# Designing a nanobody against a periplasmic heavy metal sensor

The target, a periplasmic heavy metal sensor from an Acidobacteriota bacterium: MARQFRWMLAAMVFAGAGHAVAQSRQSEQPQPPKENPQQSQPARDGRRDGSHDRRPWWKDPKDVAEIGLAPDQSTAIDAVFKAELAKILPLREAVNELERSLNETIRANTTDIAVFARQVQKIETKRAELNTMRTVMLYRMRRLLNADQNARFQAMVDRQRETDRRKQDAERRR

The starting binder, a nanobody of 113 residues: EVQLVESGGGVVQPGGSLRLSCVASRIDFSDIWMAWYRQTPGNQRDWLATISDDSFEYYADSVKGRFTVSRDNAKNTVYLQMNSLRPEDTALYYCRDYDDDYWGQGTLVTVSS

This is the structural model for those sequences.
Amino acid sequence: MARQFRWMLAAMVFAGAGHAVAQSRQSEQPQPPKENPQQSQPARDGRRDGSHDRRPWWKDPKDVAEIGLAPDQSTAIDAVFKAELAKILPLREAVNELERSLNETIRANTTDIAVFARQVQKIETKRAELNTMRTVMLYRMRRLLNADQNARFQAMVDRQRETDRRKQDAERRR
Amino acid sequence: EVQLVESGGGVVQPGGSLRLSCVASRIDFSDIWMAWYRQTPGNQRDWLATISDDSFEYYADSVKGRFTVSRDNAKNTVYLQMNSLRPEDTALYYCRDYDDDYWGQGTLVTVSS
């Protein structure tokens, strides 16, 4: 299951994970491609359709039809996404490298606390820049919708949020 | 059952060119984003380029204008064309699914003066 559509969907609600929570959860790897026969325990994959997660909402025929997007709107939204992503990807990679370096610092367990704190502050500054650019990008894309399309898009987002909440509640009762 | 195989590395003089290839054993290759990285002797991995499923290209500033990423979905292959090579481009070069965390063995590029 490709990670790119998951992080795009999480950001659609503007209430993306808080900085502290995102920091600890970023060390947790997303599930690798689950359709690889060499992976054991594929039970989690049986609960989700991974093939439809590959397309963003402005290119997915079901989502396009539900929102009522015209082809030129889908093209314009895609152009905004691609233009903004050219700025976001270098920043995402800078954060990833800083996180790898921090993890090595932690494992070594030899760094002075003041030096460690400065390293963490550097990461949080970059995460804030990344999250700002991503959130503004998603808002720029949403601004291309008219009022009726925006309402249908919000209904789609709310439905997905309710589905995710139900899955989380079911996991907790286990 | 190797999932990604990088090739095309070698020794080249400064100013020279090389074309790297990465063959993926993925049935969904046309739907995934592919990326190139390198690891220098200092043991840091640097992102170089990413190519989307519809062939839109993204580059790190350090290689923009010199390196070009491309893909051939019929061959499950992504390429990195490297021009105007410099000694500081000497590294192990890796490809992978952009959102995956698995690394192959890479292909070595040496730019010797």

Residues are numbered sequentially along each chain, not by an antibody scheme. Nothing here is measured in a lab: every structure and every outcome is a computational prediction.

The site centres on a helical stretch of the target, where Phe81, Leu85, Ala86, Leu89 and Pro90 form a nonpolar patch among the charged Asp78, Lys82, Arg92 and Glu93. The nanobody meets it with all three binding loops, using Trp33 in CDR1, Asp54, Phe56 and Tyr58 in CDR2, and Tyr98 in CDR3. Its framework adds Tyr37 and Trp47.

Each step makes one or more swaps in the template, meaning the best design so far.

Step 1. True or false: with aspartate in place of Tyr58 in CDR2, the nanobody is predicted to bind less tightly than the template? Result: True, far less tightly. The tyrosine lies against the target's Leu85, Ala86 and Leu89, whereas the variant cannot be placed reliably. Aspartate probably fails because it removes a broad ring and brings a charge to a greasy surface.

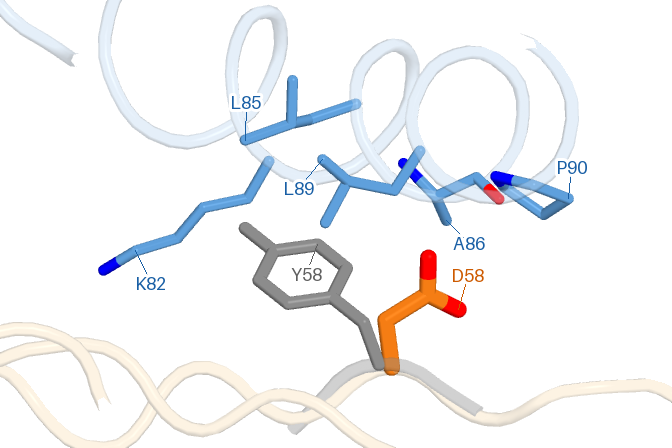
Aspartate in place of Tyr58, overlaid on the template's pose near target Leu85, Ala86 and Leu89, with the old side chain gray, the new one orange and target residues blue. Each close-up shows one of several predicted models, with close polar atoms joined by dashes; a bond that most other predictions lack is treated as absent in the text.

Step 2. Would asparagine in place of Tyr58 tighten or loosen the modelled grip? Result: Loosen it, by a lot. Again no dependable binding arrangement emerges. Asparagine is about the size of aspartate but neutral, so charge alone cannot explain the previous loss. The target's two leucines seem to need a large side chain over them, and Tyr58 stays.

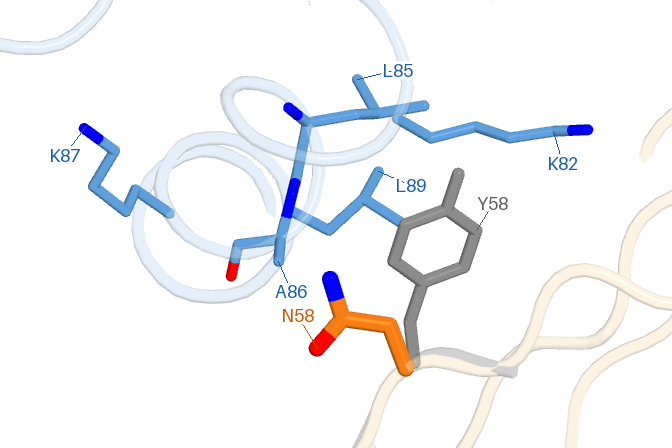
Asparagine in place of Tyr58, overlaid on the template's pose beside target Leu85, Ala86 and Leu89.

Step 3. Could serine in place of Asp100, in CDR3, boost affinity for the target? Result: No, predicted binding falls, and the swap is dropped. The aspartate only grazes the target's Arg3, and serine finds no lasting partner. The nanobody also shifts, and its Tyr98 loses a hydrogen bond to target Glu93, so the cost may be indirect.

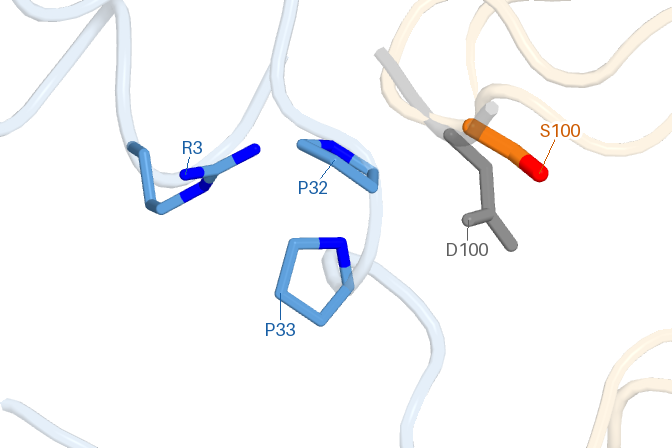
Serine in place of Asp100, with target Arg3, Pro32 and Pro33.

Step 4. How is predicted binding affected by tryptophan in place of Tyr58? Result: Positively, and this variant becomes the template. In an adjusted pose, tryptophan keeps the contacts with target Leu85, Ala86 and Leu89, reaches Lys82 as well, and hydrogen-bonds to that lysine's backbone. Its larger ring system, which carries an NH donor, plausibly accounts for the gain.

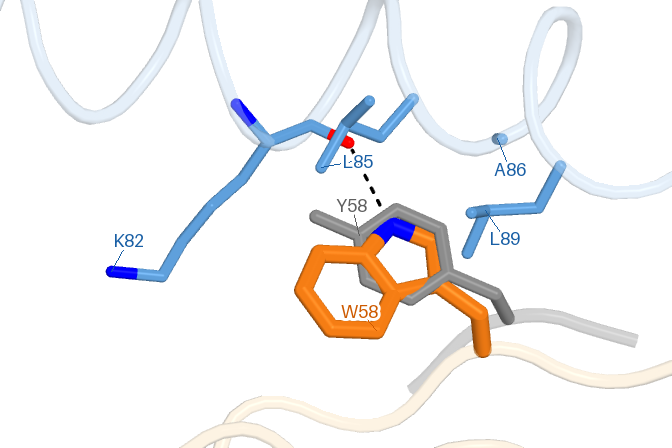
Tryptophan in place of Tyr58, with target Lys82, Leu85, Ala86 and Leu89.

Step 5. What is your estimate: does isoleucine in place of Phe56, in CDR2, improve, impair or maintain binding? Result: It is predicted to impair it severely. Phenylalanine rests against the target's Lys82, and with isoleucine the complex has no trustworthy pose. A flat ring may suit the lysine's long carbon chain better than a branched side chain does.

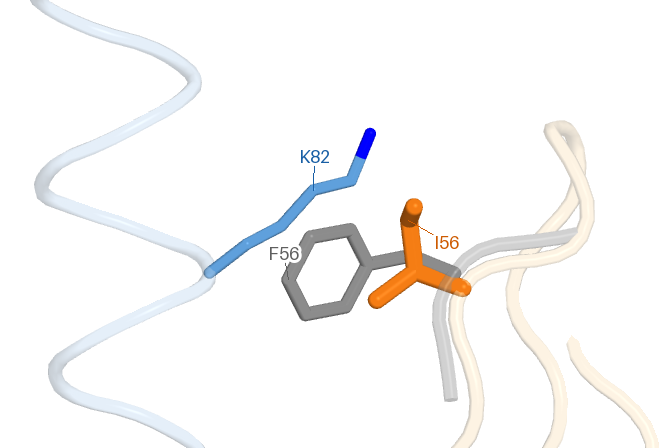
Isoleucine in place of Phe56, beside target Lys82.

Step 6. With threonine in place of Ser52, also in CDR2, how does the binder compare with the template? Result: Its computed binding is far worse. Serine makes only glancing contact with target Lys82, yet one added methyl group leaves the nanobody without a convincing placement. The contacts do not explain this, though crowding within the loop is possible.

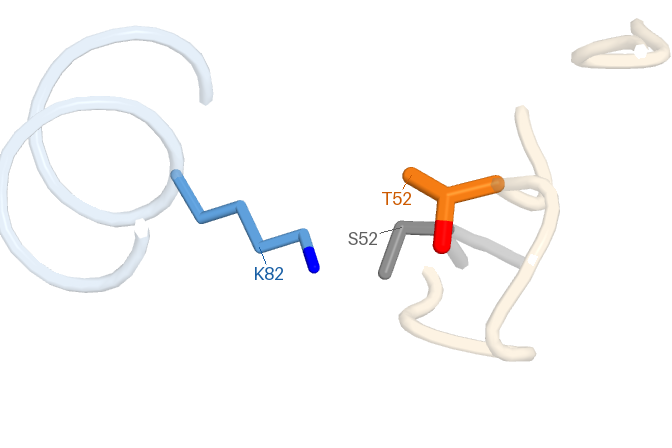
Threonine in place of Ser52, beside target Lys82.

Step 7. True or false: with asparagine in place of Asp99 and serine in place of Asp100, predicted binding is weaker than the template's? Result: True, much weaker. In the template, these CDR3 residues hold the start of the target chain: Asp99 hydrogen-bonds to Arg3 and Gln4, and Asp100 now forms a salt bridge with Arg3. Afterwards, Asn99 merely brushes target Trp7 and Arg54, Ser100 has no stable contact, and the repositioned binder's Trp33 leaves Gln4. Losing negative charge near an arginine is a plausible cause, but the blame cannot be divided between the swaps. Neither is kept.

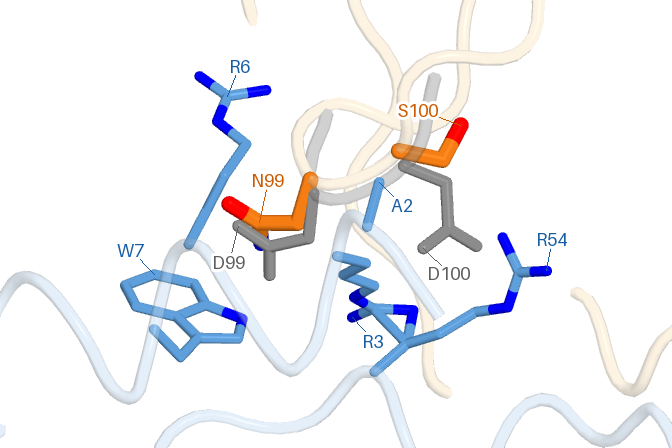
Asparagine in place of Asp99 and serine in place of Asp100, with the old binder overlaid on the new pose near target Arg3, Trp7 and Arg54.

Step 8. Would glutamate in place of Asp31, in CDR1, tighten or loosen the grip? Result: Neither appreciably, by prediction, so Asp31 remains. The aspartate just skims target Met1, and glutamate, with the same charge, holds nothing consistently. The pose moves and the binder's Asp99 loses some contacts with target Arg3 and Gln4, which suggests that those particular contacts are dispensable.

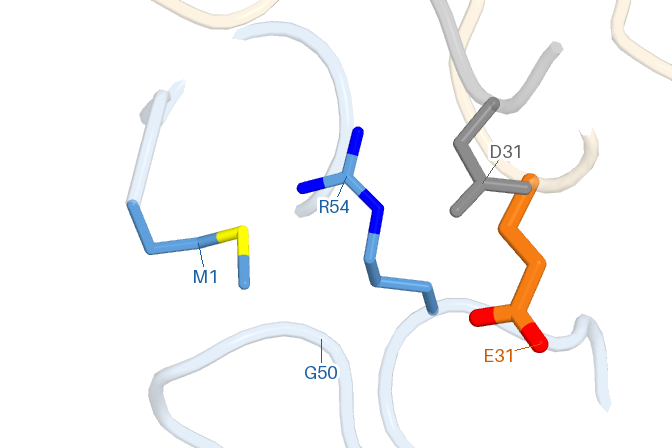
Glutamate in place of Asp31, with target Met1, Gly50 and Arg54.

Step 9. Could glutamine in place of Arg26, together with tryptophan in place of Phe56, boost affinity? Result: No, the pair is expected to reduce it. Position 26, in CDR1, has no regular target contact either way. Trp56 keeps target Lys82 and adds Ala79, while the binder's Tyr98 picks up target Phe5. However, the pose shifts, parting the binder's Trp33 from target Phe81 and breaking Asp99's backbone hydrogen bond to target Arg3. Those losses may outweigh the gains, although neither swap is tested alone.

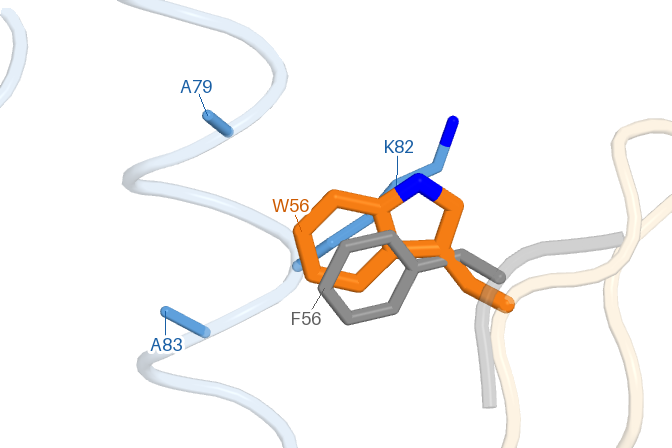
Tryptophan in place of Phe56, with target Ala79, Lys82 and Ala83.

Step 10. How is modelled binding affected by serine in place of Trp58? Result: Negatively, and heavily so. The ring that spans target Lys82, Leu85, Ala86 and Leu89 is gone, along with its hydrogen bond, and no reliable pose remains. Like aspartate and asparagine, serine appears too small and polar for this patch.

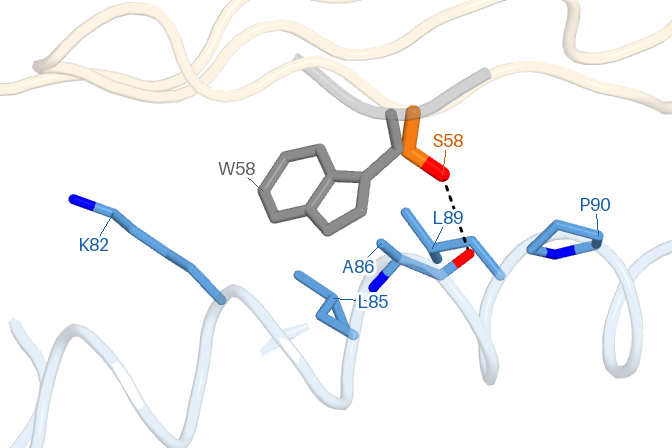
Serine in place of Trp58, with target Lys82, Leu85, Ala86 and Leu89.

Step 11. Would you expect tyrosine in place of Asp101, in CDR3, to improve, impair or maintain binding? Result: It likely maintains it, according to the prediction, and is not carried forward. Aspartate has no settled partner, while tyrosine lies against target Pro30, Gln31 and Pro32. The binder moves, and its Asp99 loses the backbone hydrogen bond to target Arg3. Aromatic rings often pair well with proline, but the added contact brings no net benefit here.

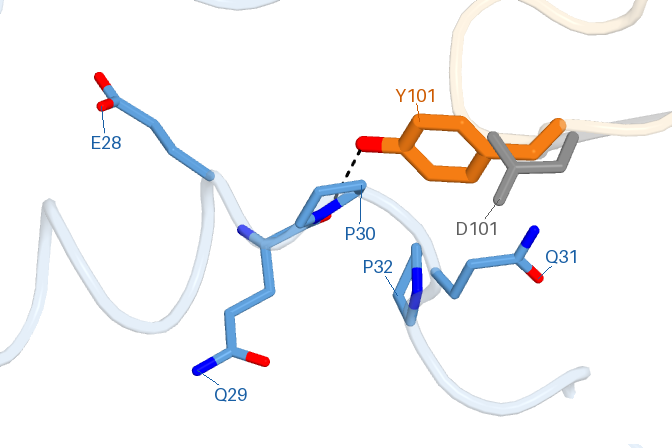
Tyrosine in place of Asp101, with the old binder overlaid on the new pose near target Pro30, Gln31 and Pro32.

Step 12. With arginine in place of Asp31 and proline in place of Glu57, how does the binder compare with the template? Result: It is predicted to bind better, and both swaps enter the template. Position 31 trades a faint touch on target Met1 for contact with target Asp53, a loop residue whose charge should suit arginine. Position 57 stays free of sustained target contact, though proline might stiffen CDR2 between Phe56 and Trp58. In the new pose, the binder's Trp33 and Asp99 no longer lean on target Gln4. Either swap, or both, could supply the gain.

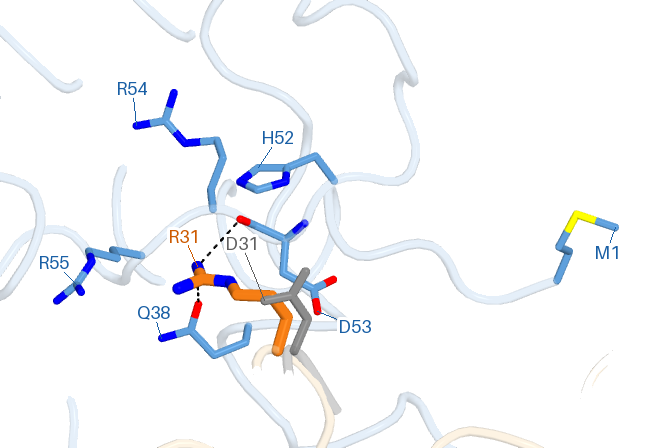
Arginine in place of Asp31, with target Met1, His52, Asp53 and Arg54.

Step 13. True or false: with isoleucine in place of Arg31 and leucine in place of Phe56, the modelled grip is looser than the template's? Result: True, far looser. Ile31 sits against target Arg54 and Arg55 instead of Asp53, and Leu56 still meets target Lys82. As the pose changes, the binder's own Asp53 takes over Asp54's salt bridge to target Lys59, its Asp97 pairs with target Arg54, and its Tyr98 hydrogen-bonds to target Arg92. Meanwhile its Trp58 loses the hydrogen bond to Lys82, and its Gln44 stops resting on target Glu97. A missing ring at 56 would fit step 5, but the swap at 31 may matter too.

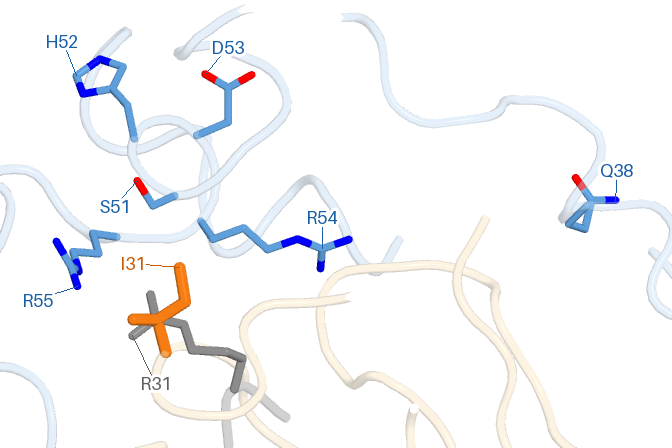
Isoleucine in place of Arg31, with target Asp53, Arg54 and Arg55.

Step 14. Would asparagine in place of Asp100 tighten or loosen the predicted grip? Result: Probably neither, so the template stands. The pose shifts, and a marginal contact with target Lys34 gives way to an equally marginal one with Arg44. Asp100 forms no salt bridge in this template, which may be why its charge can go at little cost.

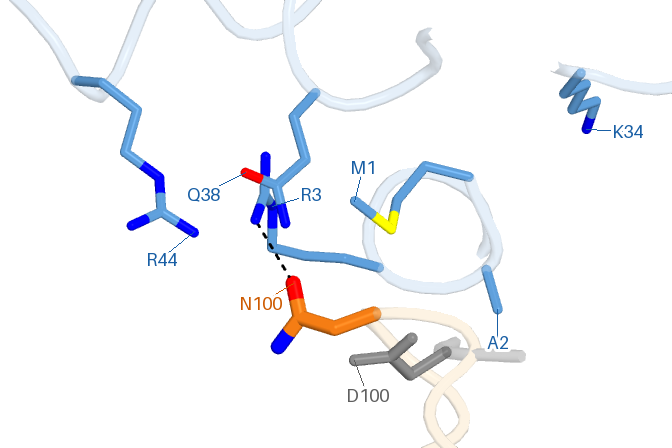
Asparagine in place of Asp100, with target Arg3, Lys34 and Arg44.

Step 15. Could tyrosine in place of Trp58 boost affinity in the present template? Result: No, computed binding stays about level, and tryptophan is retained. Tyrosine covers target Leu85, Ala86 and Leu89 but gives up Lys82. With the shift in pose, the binder's Trp33, Tyr37 and Tyr98 also lose their packing against target Phe81, Glu93 and Arg92, respectively. The contacts do not explain why this costs so little. Tryptophan's advantage in step 4 seems to depend on the surrounding sequence.

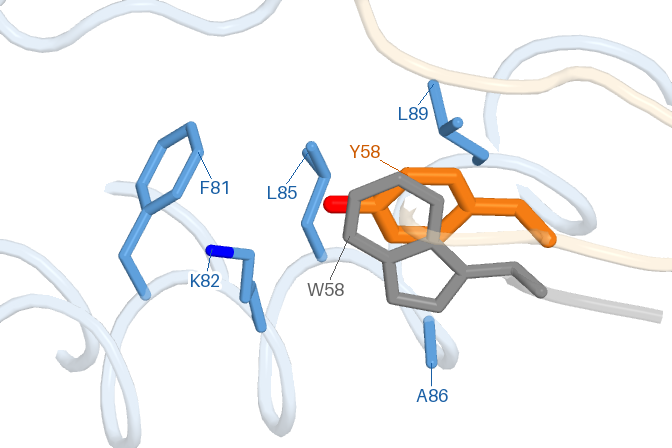
Tyrosine in place of Trp58, with target Phe81, Lys82, Leu85, Ala86 and Leu89.

The best design overall is the one from step 12: EVQLVESGGGVVQPGGSLRLSCVASRIDFSRIWMAWYRQTPGNQRDWLATISDDSFPWYADSVKGRFTVSRDNAKNTVYLQMNSLRPEDTALYYCRDYDDDYWGQGTLVTVSS

It carries arginine in place of Asp31, proline in place of Glu57 and tryptophan in place of Tyr58. It is predicted to bind far better than the starting nanobody, with moderate confidence in the modelled interface.

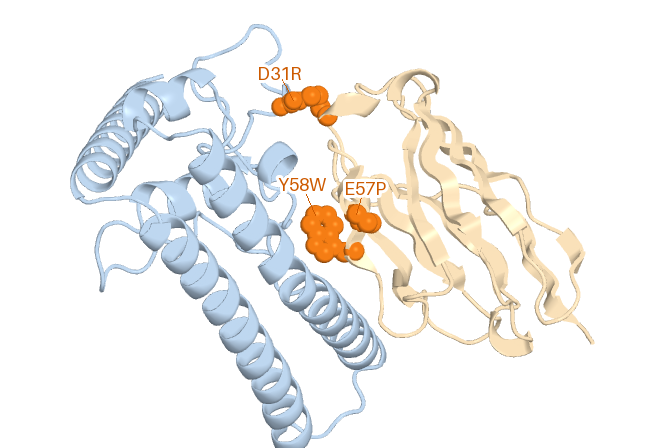
The whole final complex, with the target pale blue, the binder pale orange and the side chains that differ from the start as orange spheres.

What does this target want from a binder? The predictions favor aromatic cover for its helical patch. The clearest case is binder position 58, where tryptophan or tyrosine lies over target Leu85, Ala86 and Leu89. Phenylalanine is the favored residue at 56, against target Lys82, and serine is preferred to threonine at 52. Arg31 and Pro57 are favored as a pair.

Other binder residues contribute to the modelled interface but are untested by swaps. Trp33 covers target Phe81 and Leu85, and Trp47 covers target Leu89 and Pro90. Around them, polar side chains meet the target's charges: Tyr37 and Tyr98 hydrogen-bond to Glu93, Gln44 hydrogen-bonds to Glu97 and Arg100, and Asp54 forms salt bridges with Lys59 and Lys82.

The predictions argue against small polar residues at binder position 58, and every variant that replaces Phe56 fares worse, though only isoleucine is tried alone. They also disfavor serine at 100, alone or combined with asparagine in place of Asp99, the residue that pairs with target Arg92 in the final complex. Conservative swaps at the fringe can be tolerated, but extra contacts alone are no promise of tighter predicted binding.